The target is the ferredoxin subunit of a naphthalene/anthranilate 1,2-dioxygenase system from Alcaligenaceae.

Target sequence: MTPPDDWREACLSNDLPEAGTLAVTLDEQVFCLYRVEGATYATADRCSHGRGSLSEGILEAHTIECPFHQGCFDIRTGAPTALPCNRPVKTYATREADGVVWLNTSPRDVAGQP

The site is largely made of strands, including target residues R8 to L12 and T21 to L26, and is rich in acidic side chains. The binder is a nanobody, numbered sequentially along its chain rather than by an antibody scheme.

Starting nanobody: QVQLVESGGGLVQAGGSLRLSCAASGFTVRTSLMYWYRQAPGKEREWVAAIYGEEGTIRYADSVKGRFTISRDNAKNTVYLQMNSLKPEDTAVYYCNVLARESPRSIREYWGQGTQVTVSA

Backbone model:
């Protein structure tokens, strides 16, 4: 099995302003993209508690709060930062080049050993 | 609401030319990521060309570079693929594809229905 290199164009750089959130649907999977201090990040868009869309939540520094107040997560790691949610959200690698934000659709939130 | 309509496909002899069109509605091509893909029978869909951004950045797959030209007409909200020096291996269904904004906080991938290009020896 070839290791996945599932890099996809996700949005134009101008689609994702500083302190912004953006839901991007690729192949029926929804990701949430963020920009904080010029860097880009990505998580699954669905809160791990199963109710909310993180792109509709509140982003403060590197913390995204679900719109139903069911959890807060560090966008860099996916780790929950407040109850009631105790399950992380998946994170995905991003990179930005030539006016485009790229997303690797293979998750990275549990840094896999082979 | 978002629609992509491809046209211009057909049967052509090797060495010939075709011009494909992708008429777009429900979004603005100038500010979107626009692509052409193709899929030959029994093969995976493969990327062919892209045009994106206000500057109109263009990229091509190596297999078509120098023979195909992507362009757009922002006033008609249409993207084109001029295909010259066609080969039998260019035979495929050609699809227009976009990543387009569907709401203030969401972008979604859309595909056209495809147009058949057949290149005979």
């Amino acid at each position: 099995m070839t290791p996945p290199d599932d890099w996809r164009e996700a949005c134009l750089s101008n689609d994702l302003p500083e302190a912004g959130t953006l839901a991007v649907t690729l192949d029926e999977q929804v990701f949430c993209l963020y920009r904080v201090e010029g860097a880009t990040y990505a998580t699954a868009d669905r809160c791990s508690h199963g109710r909310g869309s993180l792109s509709e939540g509140i982003l403060e520094a590197h913390t995204i709060e679900c719109p139903f107040h069911q959890g807060c997560f560090d966008i860099r790691t996916g780790a929950p930062t407040a109850l009631p949610c105790n399950r992380p959200v998946k994170t995905y690698a991003t990179r930005e080049a030539d006016g485009v934000v790229w997303l690797n659709t293979s998750p990275r939130d549990v840094a896999g050993q082979p | 609401q978002v629609q992509l309509v491809e046209s211009g496909g057909g049967l052509v002899q090797a060495g010939g030319s075709l011009r494909l069109s992708c008429a777009a509605s429900g979004f603005t091509v100038r500010t979107s990521l626009m692509y052409w893909y193709r899929q030959a029978p029994g093969k995976e869909r493969e990327w062919v060309a892209a045009i994106y951004g206000e500057e109109g950045t263009i990229r091509y797959a190596d297999s078509v570079k120098g023979r195909f030209t992507i362009s757009r007409d922002n006033a008609k909200n249409t993207v084109y693929l001029q295909m010259n020096s066609l080969k039998p291996e260019d035979t495929a269904v050609y699809y227009c594809n976009v990543l387009a904004r569907e709401s203030p906080r969401s972008i979604r991938e859309y595909w056209g229905q495809g147009t058949q290009v057949t290149v005979s020896a």

All structures and outcomes here are computed, and none has been tested experimentally. Each mutant is built on, and compared with, the best design so far, called the working design. Substitutions are always in the binder.

Problem. L33 in CDR1 packs against target C11 and L12. Compared with the working design, does L33A improve predicted binding?

Solution. No, predicted binding declines, and the mutant has no reliable pose. Alanine probably covers too little of this nonpolar patch for the starting interface to hold.

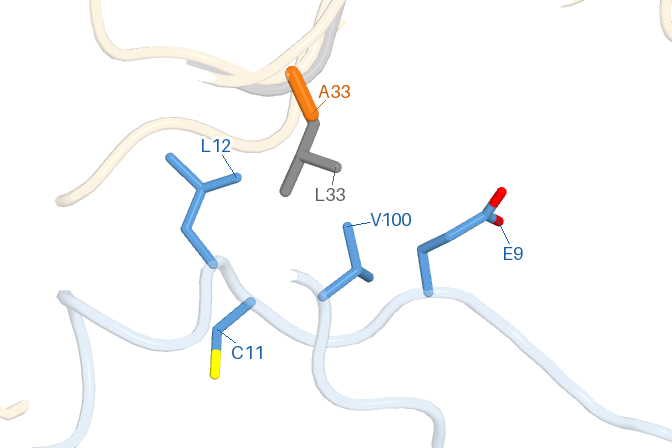
L33A is overlaid on the earlier pose near target C11 and L12, with the old side chain gray, the new one orange and target residues blue. Each close-up shows one of several predicted models, with close polar atoms joined by dashes; the text goes by what most predictions agree on, which may be fewer bonds.

Problem. E109 in CDR3 forms a salt bridge with target R8, pairs backbones with T25 and lies near the like-charged D27. Does E109Y compromise predicted binding?

Solution. Yes, severely, and its placement becomes uncertain. Tyrosine removes the charge that complements R8, which likely outweighs any relief near D27.

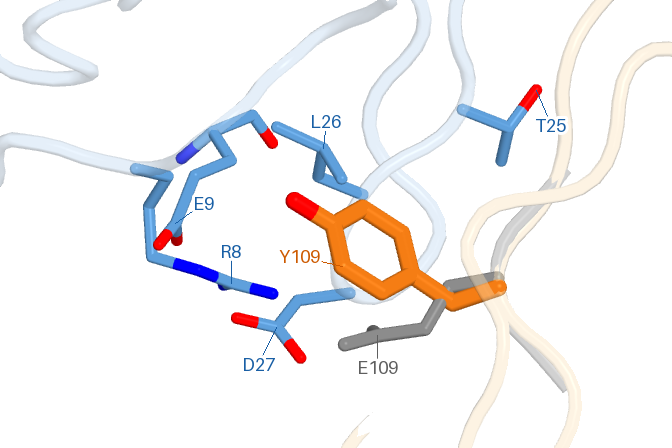
E109Y is overlaid on the earlier pose near target R8, T25 and D27.

Problem. T31 in CDR1 only grazes target L12. Up, down or flat: how does T31A affect predicted binding?

Solution. Down, steeply, with no dependable pose. So faint a contact does not explain the loss; threonine may help shape the loop.

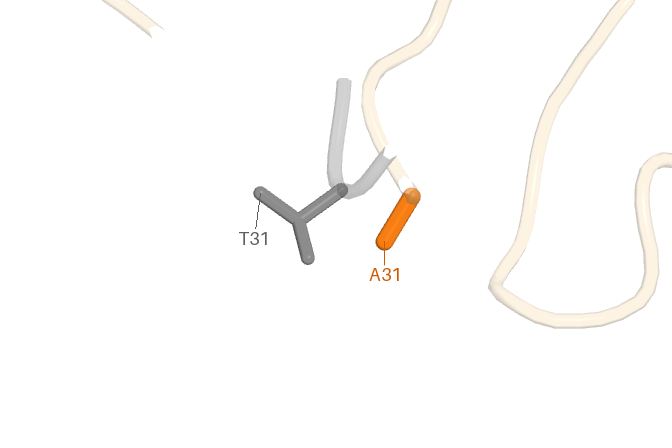
T31A is overlaid on the earlier pose, with no target residue near enough to draw.

Problem. R59 in CDR2 makes a salt bridge with target D98. Is R59M expected to be a weaker binder?

Solution. Yes, much weaker, and it cannot be placed with confidence. Methionine keeps a long side chain but no charge, suggesting that charge is what matters here.

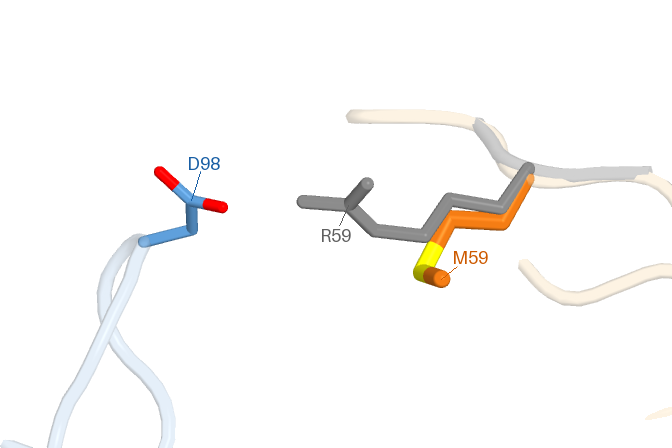
R59M is overlaid on the earlier pose beside target D98.

Problem. L99 in CDR3 rests against target E9 and A10. Does L99Y improve modelled binding?

Solution. No, modelled binding declines sharply and no convincing pose emerges. The rigid ring may be too bulky to lie against this strand.

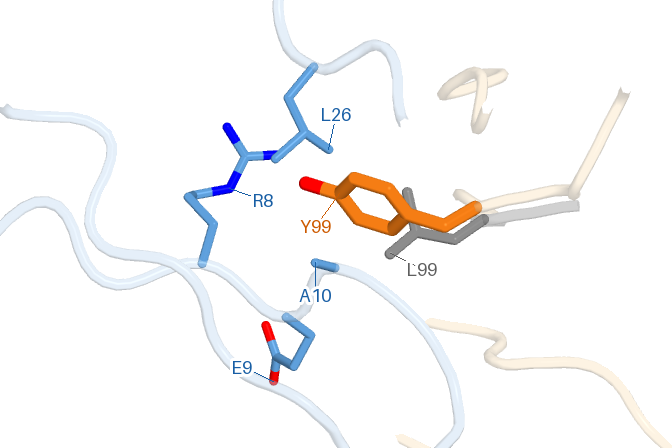
L99Y is overlaid on the earlier pose near target E9 and A10.

Problem. Y52 in CDR2 packs against target L12 and V100. Does Y52F compromise predicted binding?

Solution. Yes, badly, leaving the pose unresolved. Only a hydroxyl is removed, so this position may need a polar group, although the tyrosine shows no hydrogen bond to the target.

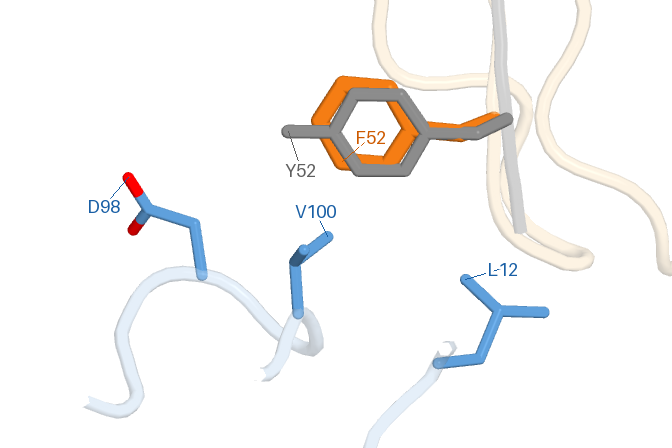
Y52F is overlaid on the earlier pose near target L12, D98 and V100.

Problem. Y52N replaces that same tyrosine, with its packing on target L12 and V100. Is predicted binding up, down or flat?

Solution. Up, by a large margin. N52 hydrogen-bonds to target E9, and binder Y35 now does too. Polar bonding to this acid seems worth more than aromatic packing, which fits the phenylalanine result. Y52N enters the working design.

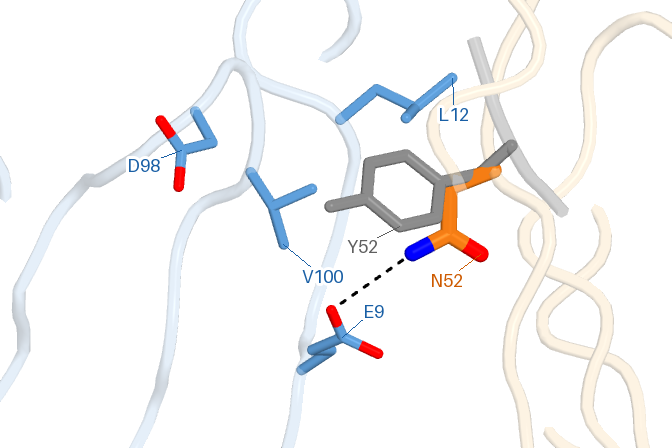
Y52N is shown with target E9, L12, D98 and V100.

Problem. R101 in CDR3 forms a salt bridge with target D15. Does R101G make a weaker binder in the prediction?

Solution. Yes, far weaker, with no trustworthy pose. Glycine gives up the charge pair and may also loosen the loop.

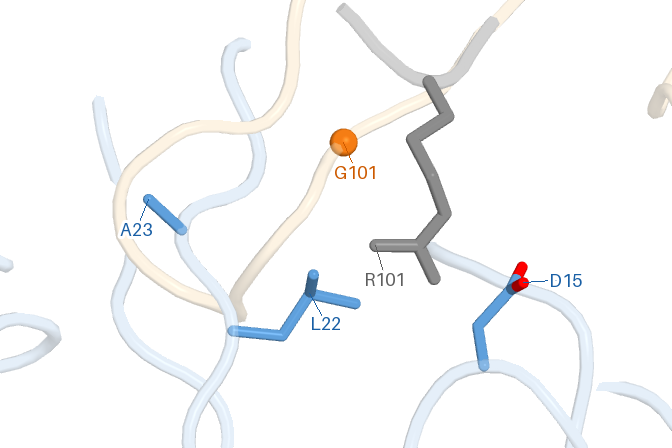
R101G is overlaid on the earlier pose near target D15, L22 and A23.

Problem. R105 in CDR3 pairs backbones with target A23 and hydrogen-bonds to the backbone of S55. Is computed binding improved by R105I?

Solution. No, it drops heavily, and the binder's position is uncertain. A short, nonpolar, branched side chain presumably cannot replace arginine's bond to S55.

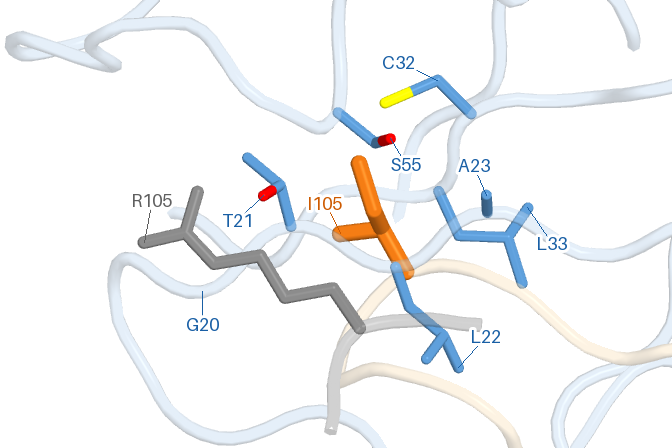
R105I is overlaid on the earlier pose near target T21, A23 and S55.

Problem. Y35, at the end of CDR1, packs against target E9 and hydrogen-bonds to it. Does Y35N compromise predicted binding?

Solution. No, the prediction improves. N35 keeps the hydrogen bond, while binder L33 gains packing on target E9 and V100, and binder L99 on E9. The smaller side chain may let its neighbors settle closer. Y35N is carried forward.

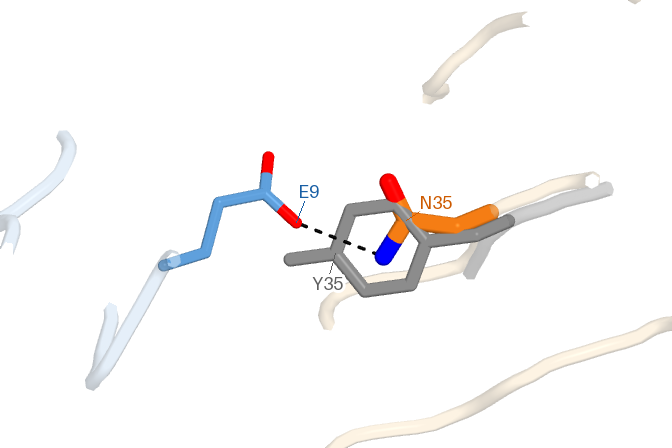
Y35N is shown beside target E9.

Problem. I107 in CDR3 packs against target D15 and L22 and pairs backbones with A23 and T25. Does I107L send predicted binding up, down or leave it flat?

Solution. Flat. L107 keeps the backbone pairing and packs against target C11, L22 and V24. Binder S106 gains contact with A23, and binder R108 a salt bridge with E28, without net benefit. Either aliphatic side chain appears to serve, and the working design retains I107.

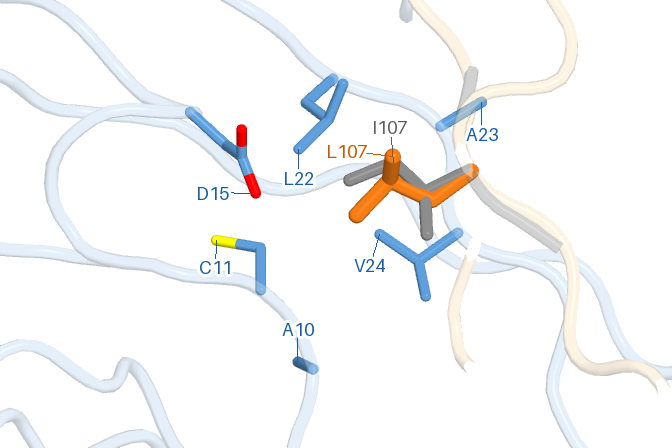
I107L is shown with target C11, D15, L22 and V24.

Problem. In the working design, R59 now forms a salt bridge with target E9 and lies against W102. Is R59D predicted to be a weaker binder?

Solution. Yes, much weaker, and no firm pose is found. Aspartate probably repels the nearby target acids. Together with methionine, it points to a need for positive charge.

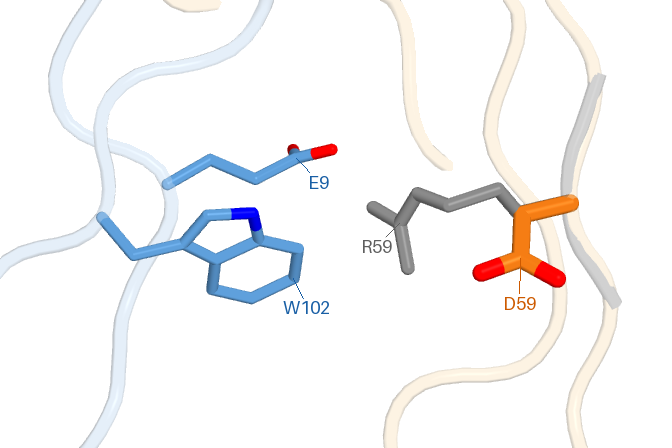
R59D is overlaid on the earlier pose near target E9 and W102.

Problem. N52 hydrogen-bonds to target E9. Does N52R improve predicted binding?

Solution. Yes, the prediction is better. R52 forms salt bridges with target E9 and D98 and packs against V100. Binder R59 leaves E9 and W102 to return to D98, and binder L99 loses contact with L26. Arginine seems to combine polar bonding with complementary charge and enough length for packing. N52R joins the working design.

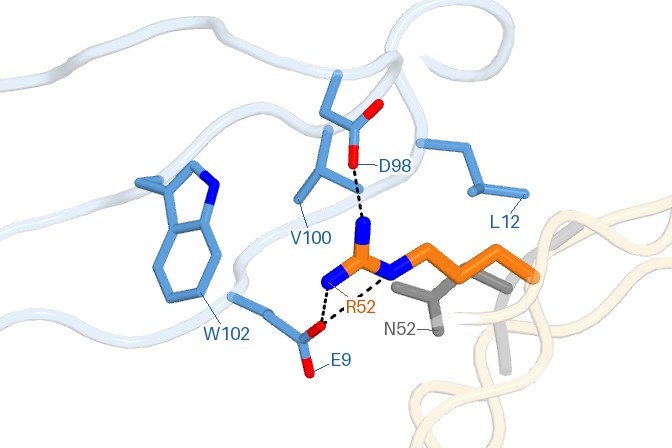
N52R is shown with target E9, D98 and V100.

Problem. G53 in CDR2 makes only marginal contact with target L12. Does G53T compromise modelled binding?

Solution. Yes, greatly. T53 still just brushes L12, but binder R52 and R59 both lose their salt bridges with D98. A new hydrogen bond from binder E109 to the D27 backbone does not compensate. Glycine may allow a loop shape that aims the arginines at D98.

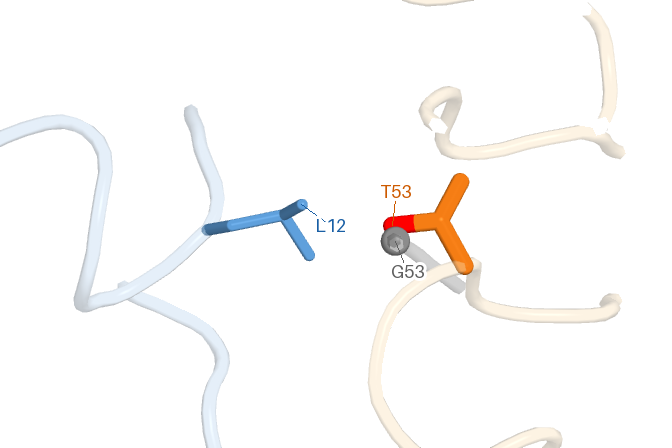
G53T is shown beside target L12.

Problem. L33 now packs against target E9, L12 and V100. On this working design, does L33A leave predicted binding up, down or flat?

Solution. Flat. A33 touches only L12, and binder R52 loses its bridge to D98. The same substitution hurts the starting design, so the improved contacts around E9 may make leucine less necessary. The working design keeps L33.

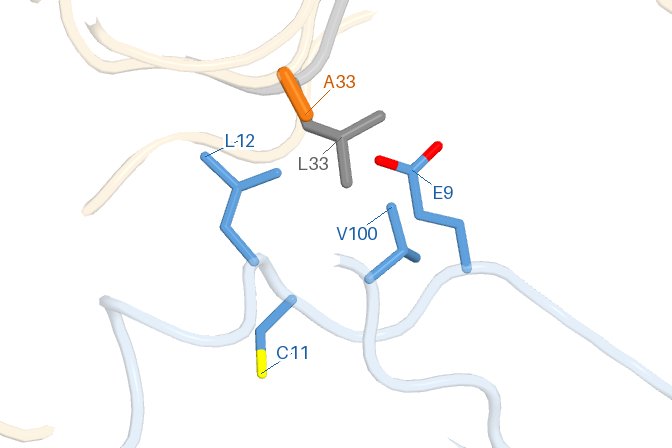
L33A is shown with target E9, C11, L12 and V100.

Problem. S106 in CDR3 lightly contacts target L22 and A23. Is S106W expected to be a weaker binder?

Solution. Yes, far weaker. W106 packs against target A23 and V30 and hydrogen-bonds to T25, and binder I107 gains C11 and V24. However, binder L33 loses V100 and binder R52 loses D98. The large ring may shift the whole binder, but these losses alone do not explain the drop, since L33A tolerates them.

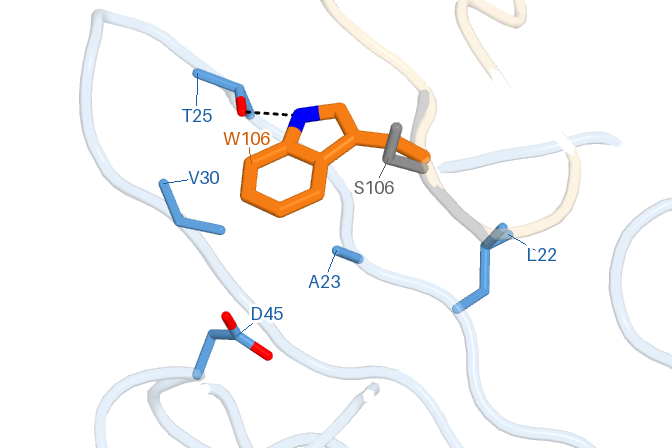
S106W is shown with target L22, A23, T25 and V30.

Problem. E109 still bridges to target R8 and pairs backbones with T25 near D27, and it also packs against L26. Does E109L improve predicted binding?

Solution. No, predicted binding falls steeply, with no credible pose. Leucine might suit L26, but like tyrosine it lacks the charge for R8, the likely cause of both losses.

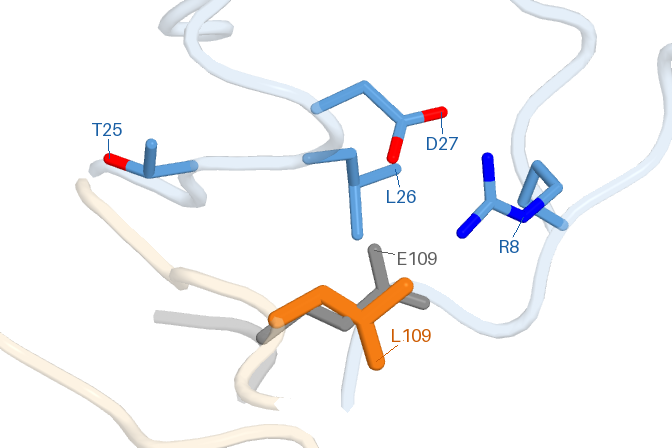
E109L is overlaid on the earlier pose near target R8, T25, L26 and D27.

The best design overall is Y35N+Y52R, reached by way of N52. It has a confidently modelled interface and is predicted to bind far better than the start.

Final nanobody: QVQLVESGGGLVQAGGSLRLSCAASGFTVRTSLMNWYRQAPGKEREWVAAIRGEEGTIRYADSVKGRFTISRDNAKNTVYLQMNSLKPEDTAVYYCNVLARESPRSIREYWGQGTQVTVSA

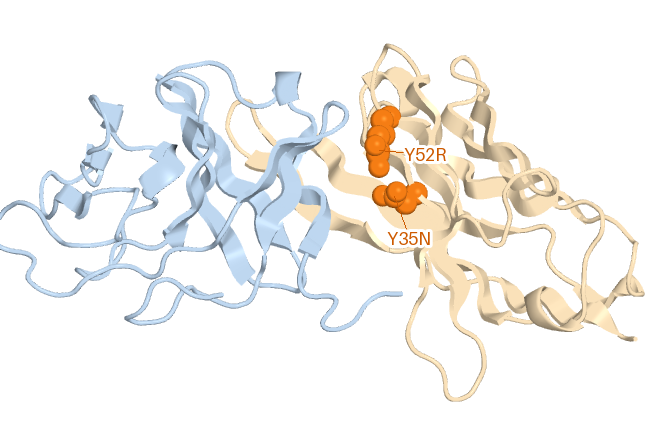
The final complex shows the target in pale blue, the binder in pale orange and the side chains that differ from the start as orange spheres.

The predictions favor a binder that complements this target's charges. Around target E9 and D98, that means arginines at binder positions 52 and 59 and a small hydrogen-bonding asparagine at 35. In CDR3, they favor R101 for target D15, R105 for the S55 backbone and E109 for R8.

Binder positions 105, 107 and 109 also pair backbones with the target strand at A23 and T25. Aliphatic side chains supply the packing: leucine at 99, isoleucine or leucine at 107, and leucine at 33, where alanine is tolerated only in the improved design.

The predictions argue against neutralizing or reversing the charge pairs, phenylalanine at 52, tyrosine at 99 and tryptophan at 106. They also favor keeping T31 and G53, which hardly contact the target yet are costly to replace in the mutants tried.